User: The target is bacterial phosphoribosylformylglycinamidine synthase subunit PurS.

Target sequence: MLKAYIDVTLKKSILDPQGTAVKEGLSKLGFEVETVRIGKHIEVTLNDMNRENAEKLIDEMCLKLLINPEIEVYSYRIEEE

Starting antibody Fv, numbered sequentially along each chain: VH: QVQLQESGPGLVKPSETLSLTCTVSGFSVGDKFWHWVRQAPGKGLEWLGVIYPGGITNYNTPFTSRLTISVDTSKNQFSLKLSSVTAADTAVYYCARLDVKDDTHWGQGTLVTVSS VL: EIVLTQSPDFQSVTPKEKVTITCRASQSVVKNLHWYQQKPDQSPKLLIKHARFLASGIPSRFSGSGSGTDFTLTINSLEAEDAATYYCQQDVELPYTFGQGTKLEIK

Structure prediction before any mutation:
């Protein structure tokens, strides 16, 4: 079994309203920060396969469904379970 | 089926405003990201800017003071205005949908010449 | 802004040969690197998306590889119709940028 841990974030130049709202909330509580960015964490369990095939499959899942490639970027790591 | 078509004057005088329109079929213009890209004769591709749903824009740095991209949802069109043009703005202008998920879609391009 | 540098700028190639074109990014684009083909007087056509996936209708003689800053487009057995200019493009962040182009001619 392989497990992919996928992080999906907005591209740097894309406005992040959720991050902005969190930053404002932190400021009201006395925490001054430069920025807040909010993303998604996705975990996918795969059947056994070689690492190269697993990477291709995860990239395809991201491109077709897990991200909106117009506004989001992703990174991942794959571990054996 | 997505189709994009540029329209507008092929000749613009120096210091005037270059104005182009892209007519979109196959999608609602308000729901997608729409891009303008240009290519000077014999040169490479240069990304100009994008308009997002909700009318938010992002322009390539050299063009931030001269470029306006807008959407007309009633005509299913988006537009480019580039002010204060010079001969350096002579290029083929492409409208495009640059979402690689469904492959990209480009108009056929329109040559705009800046000349007296 | 992310600068993409292609190599070579120009190559004259015999049909059936293997052709390799490289693209180097000034900072990591992860896998957000796409390849386009442009023939004279035509719009760019997407060949390879996300470094390695063929776009619809693209022949299997085209392939792509790479991640991070170094990417390669390969044409395994060049056909006469492959004479064109090839561009890499990143969309990891705005502004989107293109490589300067690689022109392939047939000997």
């Amino acid at each position: 079994m392989l497990k992919a841990y996928i992080d999906v974030t907005l591209k740097k130049s894309i406005l992040d309203p959720q991050g902005t709202a969190v930053k404002e909330g932190l400021s009201k509580l006395g925490f001054e920060v430069e920025t807040v960015r909010i993303g998604k964490h996705i975990e996918v369990t795969l059947n056994d396969m070689n690492r190269e095939n697993a990477e291709k499959l995860i990239d395809e899942m991201c491109l077709k469904l897990l991200i909106n490639p117009e506004i989001e970027v992703y990174s991942y790591r794959i571990e054996e379970e | 089926q997505v189709q994009l078509q540029e329209s507008g004057p092929g000749l613009v005088k120096p210091s005037e405003t270059l104005s182009l329109t892209c007519t979109v079929s196959g999608f609602s213009v308000g729901d997608k990201f729409w891009h303008w890209v240009r290519q000077a004769p014999g040169k490479g591709l240069e990304w100009l800017g994008v308009i997002y749903p909700g009318g938010i824009t992002n322009y390539n740095t050299p063009f931030t003071s001269r470029l306006t991209i807008s959407v007309d949802t009633s005509k299913n069109q988006f537009s480019l205005k580039l002010s204060s043009v010079t001969a350096a703005d002579t290029a083929v202008y492409y409208c495009a949908r640059l979402d690689v998920k469904d492959d990209t879609h480009w108009g056929q391009g329109t040559l705009v010449t800046v000349s007296s | 802004e992310i600068v993409l540098t292609q190599s070579p700028d120009f190559q004259s190639v015999t049909p059936k040969e293997k052709v390799t074109i490289t693209c180097r990014a000034s900072q990591s684009v992860v896998k957000n690197l796409h390849w386009y083909q442009q023939k004279p007087d035509q719009s760019p056509k997407l060949l390879i998306k996300h470094a390695r996936f063929l776009a619809s209708g693209i022949p299997s003689r085209f392939s792509g590889s790479g991640s991070g800053t170094d990417f390669t487009l390969t044409i395994n057995s060049l056909e006469a119709e492959d004479a064109a200019t090839y561009y890499c493009q990143q969309d990891v962040e705005l502004p989107y940028t293109f490589g300067q182009g690689t022109k392939l001619e047939i000997k």

Reply: All structures and binding effects here are computed, not measured, and may be mistaken.

User: What does L:Asn32Pro do in the antibody's CDR-L1? The asparagine grazes the target's Val73.

Reply: Predicted binding is reduced, so the start remains the incumbent. No reliable pose emerges to explain why, though proline may distort the loop.

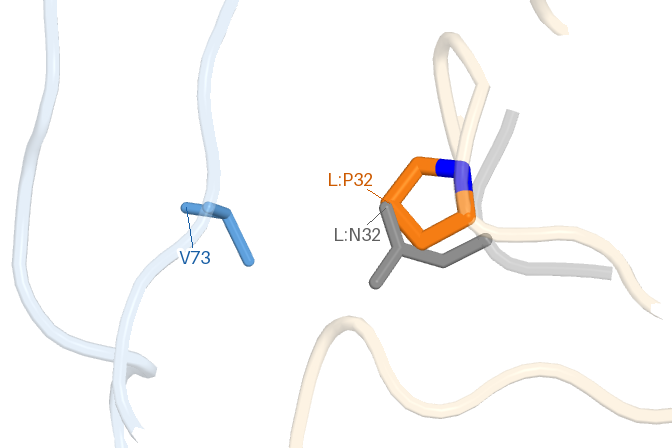
L:Asn32Pro near target Val73, with the old side chain gray, the new one orange and target residues blue. Each close-up shows one of several predicted models, with close polar atoms joined by dashes; the discussion ignores those that don't recur across predictions.

User: And L:Phe53Gln in CDR-L2? The ring rests against Lys56, Asp59 and Glu60 on a target helix.

Reply: This design is predicted to bind far more weakly and is dropped. Its placement is uncertain, but glutamine probably cannot replace a broad ring covering the carbon portions of those charged side chains.

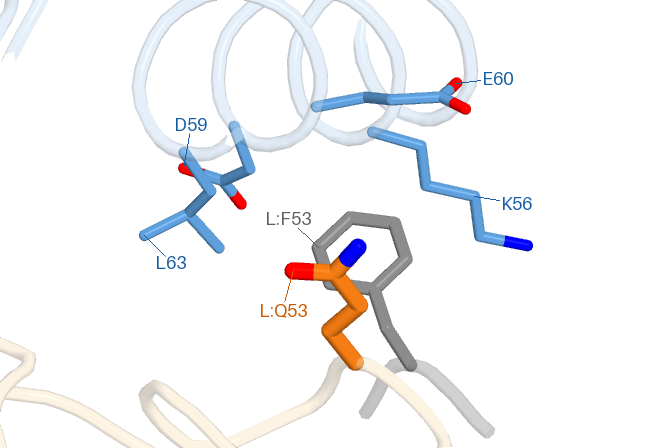
L:Phe53Gln with target Lys56, Asp59, Glu60 and Leu63.

User: In CDR-L3, L:Glu93 forms a salt bridge with target Lys12. What about L:Glu93Trp?

Reply: Predicted binding is greatly reduced, and the incumbent stays. There is no dependable pose. Tryptophan removes the charge that complements Lys12 and may also be too bulky here.

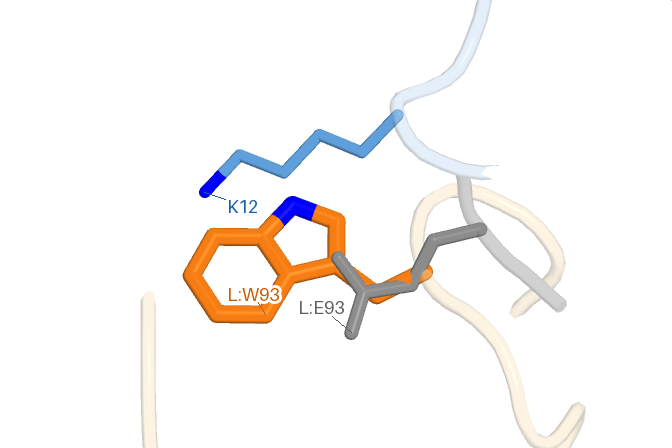
L:Glu93Trp beside target Lys12.

User: Its neighbor L:Val92 only brushes target Lys11 and Val73. How does L:Val92Phe fare?

Reply: The design is predicted to bind more tightly and becomes the incumbent. Phenylalanine packs against Val73 on a target strand, apparently reaching a hydrophobic surface that valine is too short to cover.

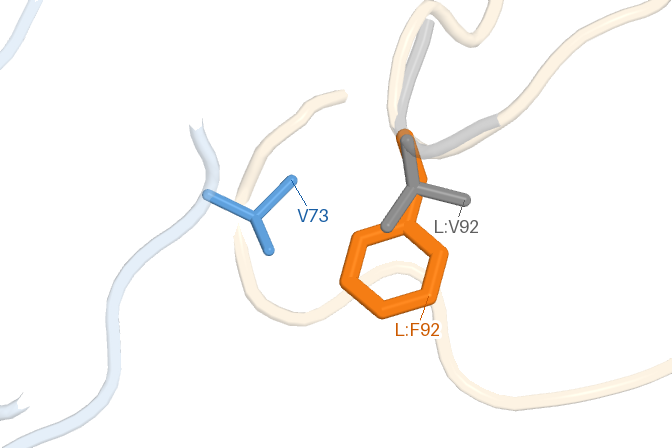
L:Val92Phe beside target Val73.

User: What about L:Asp91Tyr in the same loop? The aspartate's backbone hydrogen-bonds to target Lys11.

Reply: Predicted binding is reduced, so aspartate stays. The backbone bond survives, while L:His50 gains contact with target Tyr74 and L:Lys49 loses target Leu63. A small, negative side chain probably suits the positive Lys11 better than a large ring does.

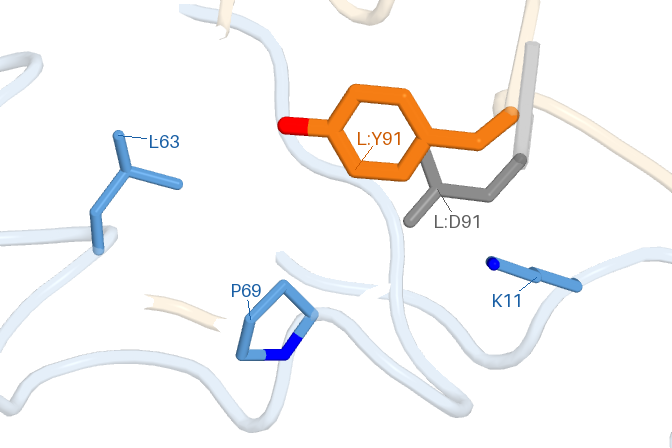
L:Asp91Tyr with target Lys11, Leu63 and Pro69.

User: In CDR-H2, H:Asn58 makes marginal contact with target Ser13. What does H:Asn58Leu do?

Reply: It is predicted to bind more weakly and is set aside. Leucine's contact with Ser13 is just as faint, so the contacts do not explain the loss.

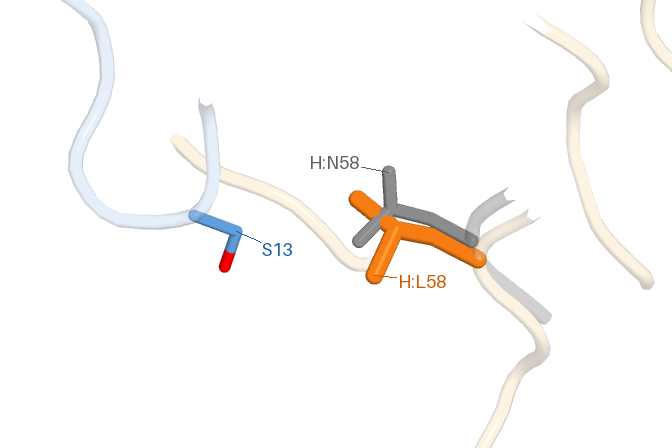
H:Asn58Leu near target Ser13.

User: L:Arg52 in CDR-L2 lies against target Lys56 and forms a salt bridge with Asp59. What happens with L:Arg52Trp?

Reply: Predicted binding is essentially unchanged, and the incumbent keeps arginine. Tryptophan gives up the salt bridge but lies against target Glu52 and Lys56, so packing along the helix may compensate.

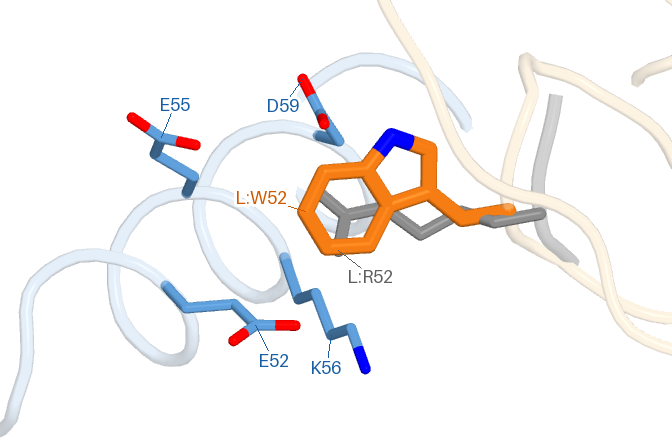
L:Arg52Trp with target Glu52, Glu55, Lys56 and Asp59.

User: And L:Lys31Gly in CDR-L1? The lysine packs and pairs its charge with target Asp59, and hydrogen-bonds to Tyr76.

Reply: The design is predicted to bind about as well, and the incumbent stays. Glycine makes no lasting contact and L:Lys49 loses target Leu63, but L:His50 gains packing and a hydrogen bond with target Tyr74. That gain may offset the losses, or the lysine's contacts may be worth little.

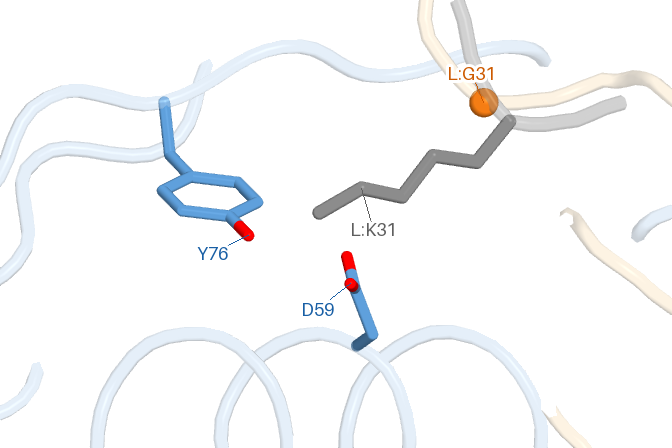
L:Lys31Gly with target Asp59 and Tyr76.

User: What about reversing a charge with L:Arg52Asp, where arginine meets target Lys56 and Asp59?

Reply: Predicted binding is reduced, so arginine remains. Aspartate makes a salt bridge and a backbone hydrogen bond with Lys56, and L:His50 engages target Tyr74. However, the bridge to Asp59 goes, and L:Lys31 and L:Lys49 lose contacts. A short acid probably packs poorly and sits uneasily near the helix's own acids.

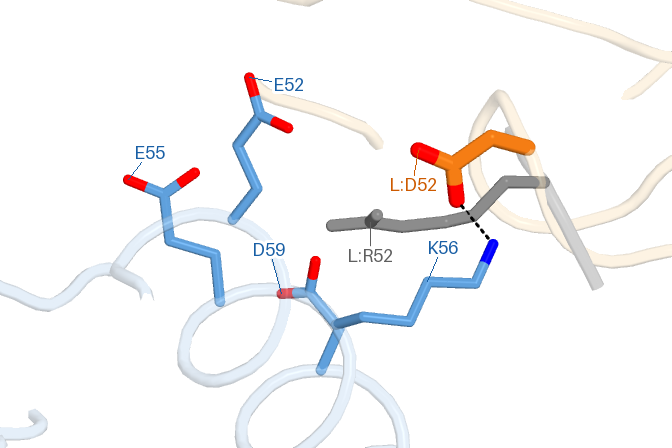
L:Arg52Asp with target Glu52, Glu55, Lys56 and Asp59.

User: And L:Arg52Thr, replacing that same partner of Lys56 and Asp59 with a neutral residue?

Reply: This design is predicted to bind more weakly and is dropped. Threonine has no stable target contact. Although L:His50 again gains Tyr74, L:Lys31 loses Tyr76 and L:Phe53 loses Lys56. Together, the variants suggest that this position needs enough reach to pack along the helix, more than a particular charge.

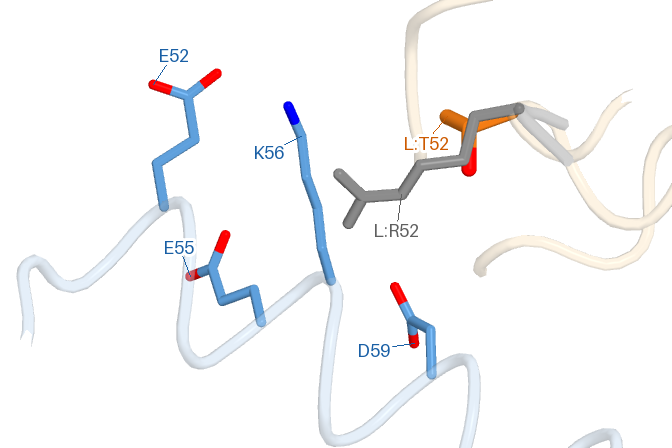
L:Arg52Thr with target Glu52, Glu55, Lys56 and Asp59.

User: In the incumbent's model, L:Glu93 only skims target Lys12. What does L:Glu93Ser do?

Reply: Predicted binding is reduced, and glutamate is kept. Serine skims Lys12 too, so contacts alone give no explanation. Since serine and tryptophan both remove a negative charge, attraction to Lys12 may matter even without a close salt bridge.

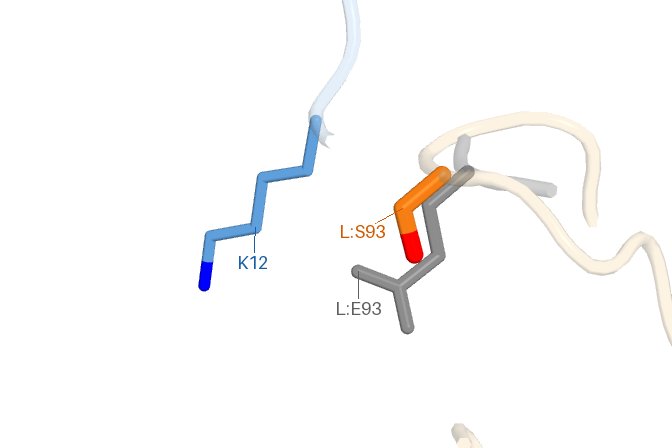
L:Glu93Ser beside target Lys12.

User: In CDR-H3, H:Lys101 leans on Pro69 in a target loop. How about H:Lys101Leu?

Reply: Weaker binding is predicted, so lysine stays. Leucine still meets Pro69, while the framework residue L:Lys49 loses target Leu63. That contact also disappears with the tolerated L:Lys31Gly, so the cause is unclear.

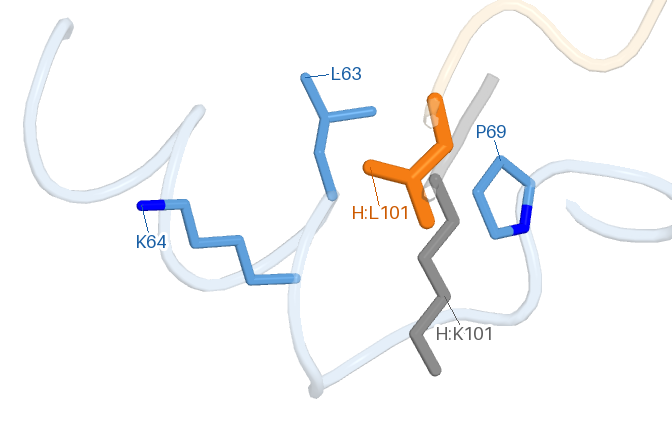
H:Lys101Leu with target Leu63, Lys64 and Pro69.

User: What does L:Lys31Val do, in place of the lysine touching target Asp59 and Tyr76?

Reply: Predicted binding is reduced, and the incumbent holds. Valine packs against target Leu63 and Tyr74 instead, and L:Leu94 gains Ile14. Meanwhile H:Lys101 loses Pro69, L:Lys49 loses Leu63 and L:Phe53 loses Lys56. Because glycine is tolerated, the likely trouble is a branched side chain shifting the fit.

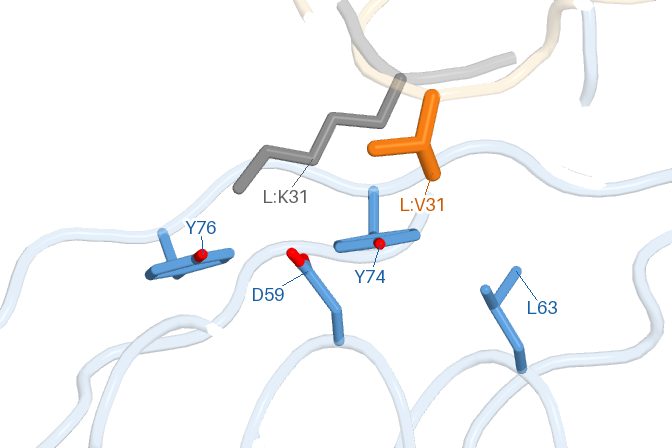
L:Lys31Val with target Asp59, Leu63, Tyr74 and Tyr76.

User: Next door in CDR-L1, L:Val30 grazes target Tyr74. What about L:Val30Arg?

Reply: Predicted binding is improved, making this the incumbent, with L:Phe92 retained. Arginine lightly touches target Thr9, Val73, Tyr74 and Ser75. Its long, polar side chain may suit the exposed strand, though such faint contacts leave the reason uncertain.

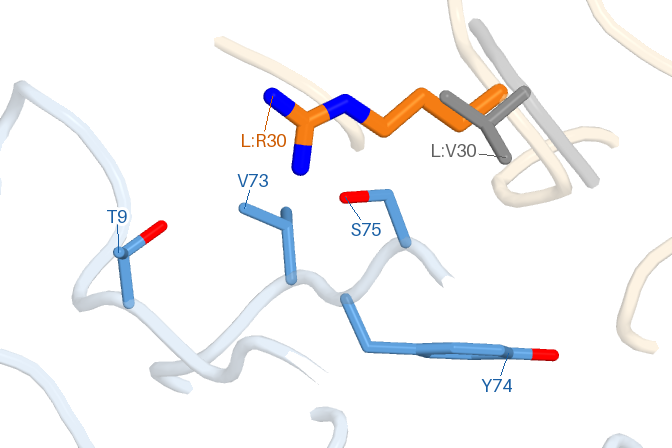
L:Val30Arg with target Thr9, Val73, Tyr74 and Ser75.

User: And L:Arg30Phe, replacing the arginine that makes those light contacts?

Reply: The design is predicted to bind more weakly, so arginine carries forward. Phenylalanine packs against target Tyr74, Ser75 and Tyr76, but may cover polar groups on the strand without offering them hydrogen bonds.

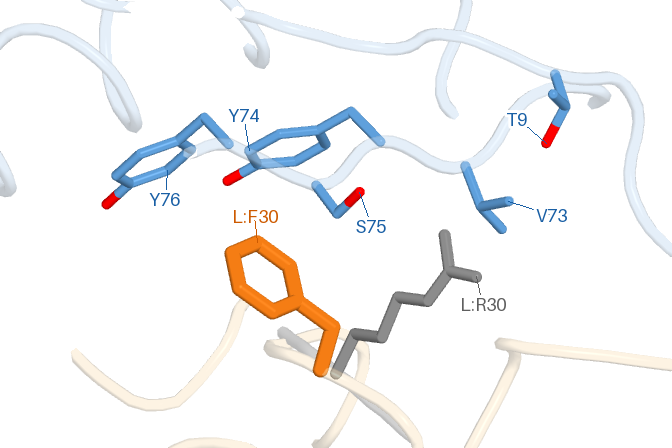
L:Arg30Phe with target Thr9 and Val73 through Tyr76.

User: In CDR-H2, H:Tyr52 sits against target Ile14. What happens with H:Tyr52His?

Reply: Tighter binding is predicted, and the mutation joins the incumbent. Histidine only brushes target Ser13 and Ile14, so its contacts do not account for the gain. Perhaps the smaller ring lets this target loop settle more comfortably.

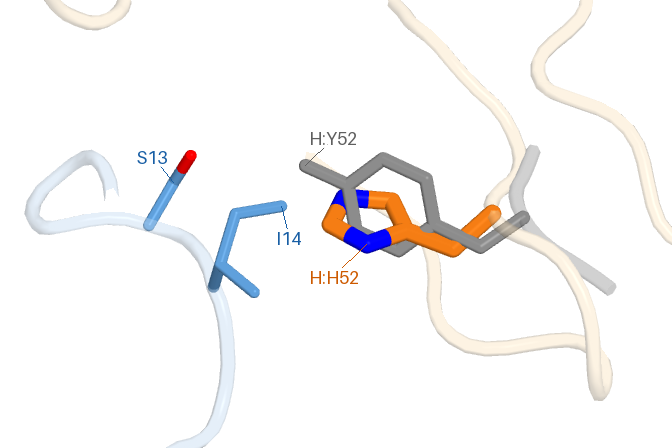
H:Tyr52His with target Ser13 and Ile14.

User: Also in CDR-H2, H:Ile56 has no persistent target contact. What does H:Ile56Thr do?

Reply: Predicted binding is about unchanged, and isoleucine stays. Threonine makes no stable contact either, suggesting that this position contributes little.

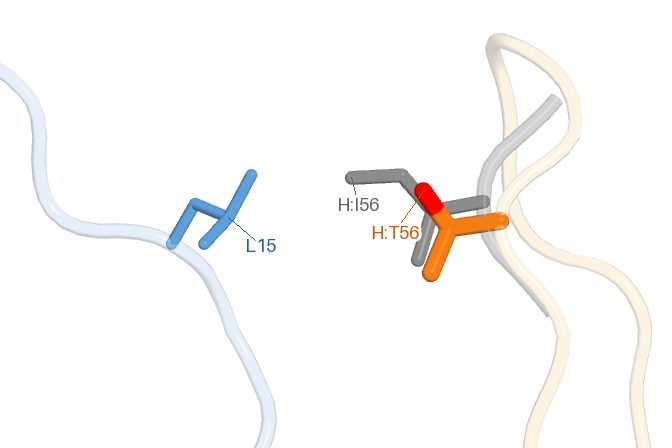
H:Ile56Thr with target Leu15.

User: Which design is best overall?

Reply: The incumbent carrying L:Val92Phe, L:Val30Arg and H:Tyr52His is predicted to bind far more tightly than the start, with a confidently modelled interface.

Its sequence: VH: QVQLQESGPGLVKPSETLSLTCTVSGFSVGDKFWHWVRQAPGKGLEWLGVIHPGGITNYNTPFTSRLTISVDTSKNQFSLKLSSVTAADTAVYYCARLDVKDDTHWGQGTLVTVSS VL: EIVLTQSPDFQSVTPKEKVTITCRASQSVRKNLHWYQQKPDQSPKLLIKHARFLASGIPSRFSGSGSGTDFTLTINSLEAEDAATYYCQQDFELPYTFGQGTKLEIK

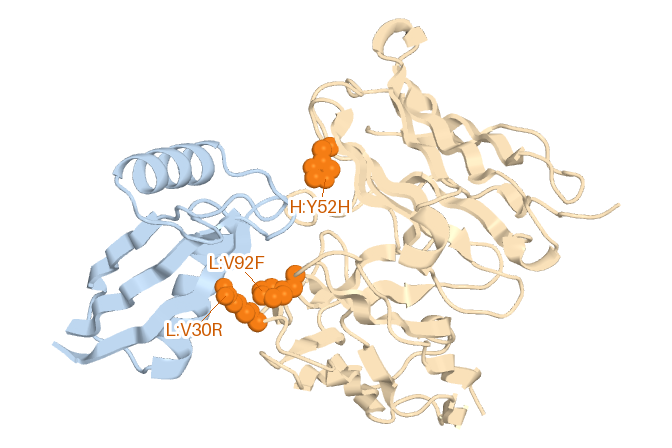
The final complex, with the target pale blue, the binder pale orange and side chains that differ from the start as orange spheres.

User: What does this target want from a binder?

Reply: Along the target helix, the predictions favor an aromatic ring at L:53 and a large side chain at L:52, either arginine or tryptophan. At the strand, they favor L:Phe92 against Val73 and the long, polar L:Arg30, which hydrogen-bonds to the Tyr74 backbone in the final model.

At the target's loops, they favor acids at L:91 and L:93, which end up in salt bridges with Lys11 and Lys12, along with histidine at H:52 and lysine at H:101. The final model also has H:Phe33 against target Ile14, Glu70 and Ile71, and H:Arg97 paired with Glu70, though no mutation tests these.

The predictions argue most strongly against glutamine at L:53 and tryptophan at L:93. They also disfavor proline at L:32, short residues at L:52, valine at L:31, phenylalanine at L:30, leucine at H:58 or H:101, and removing either CDR-L3 acid.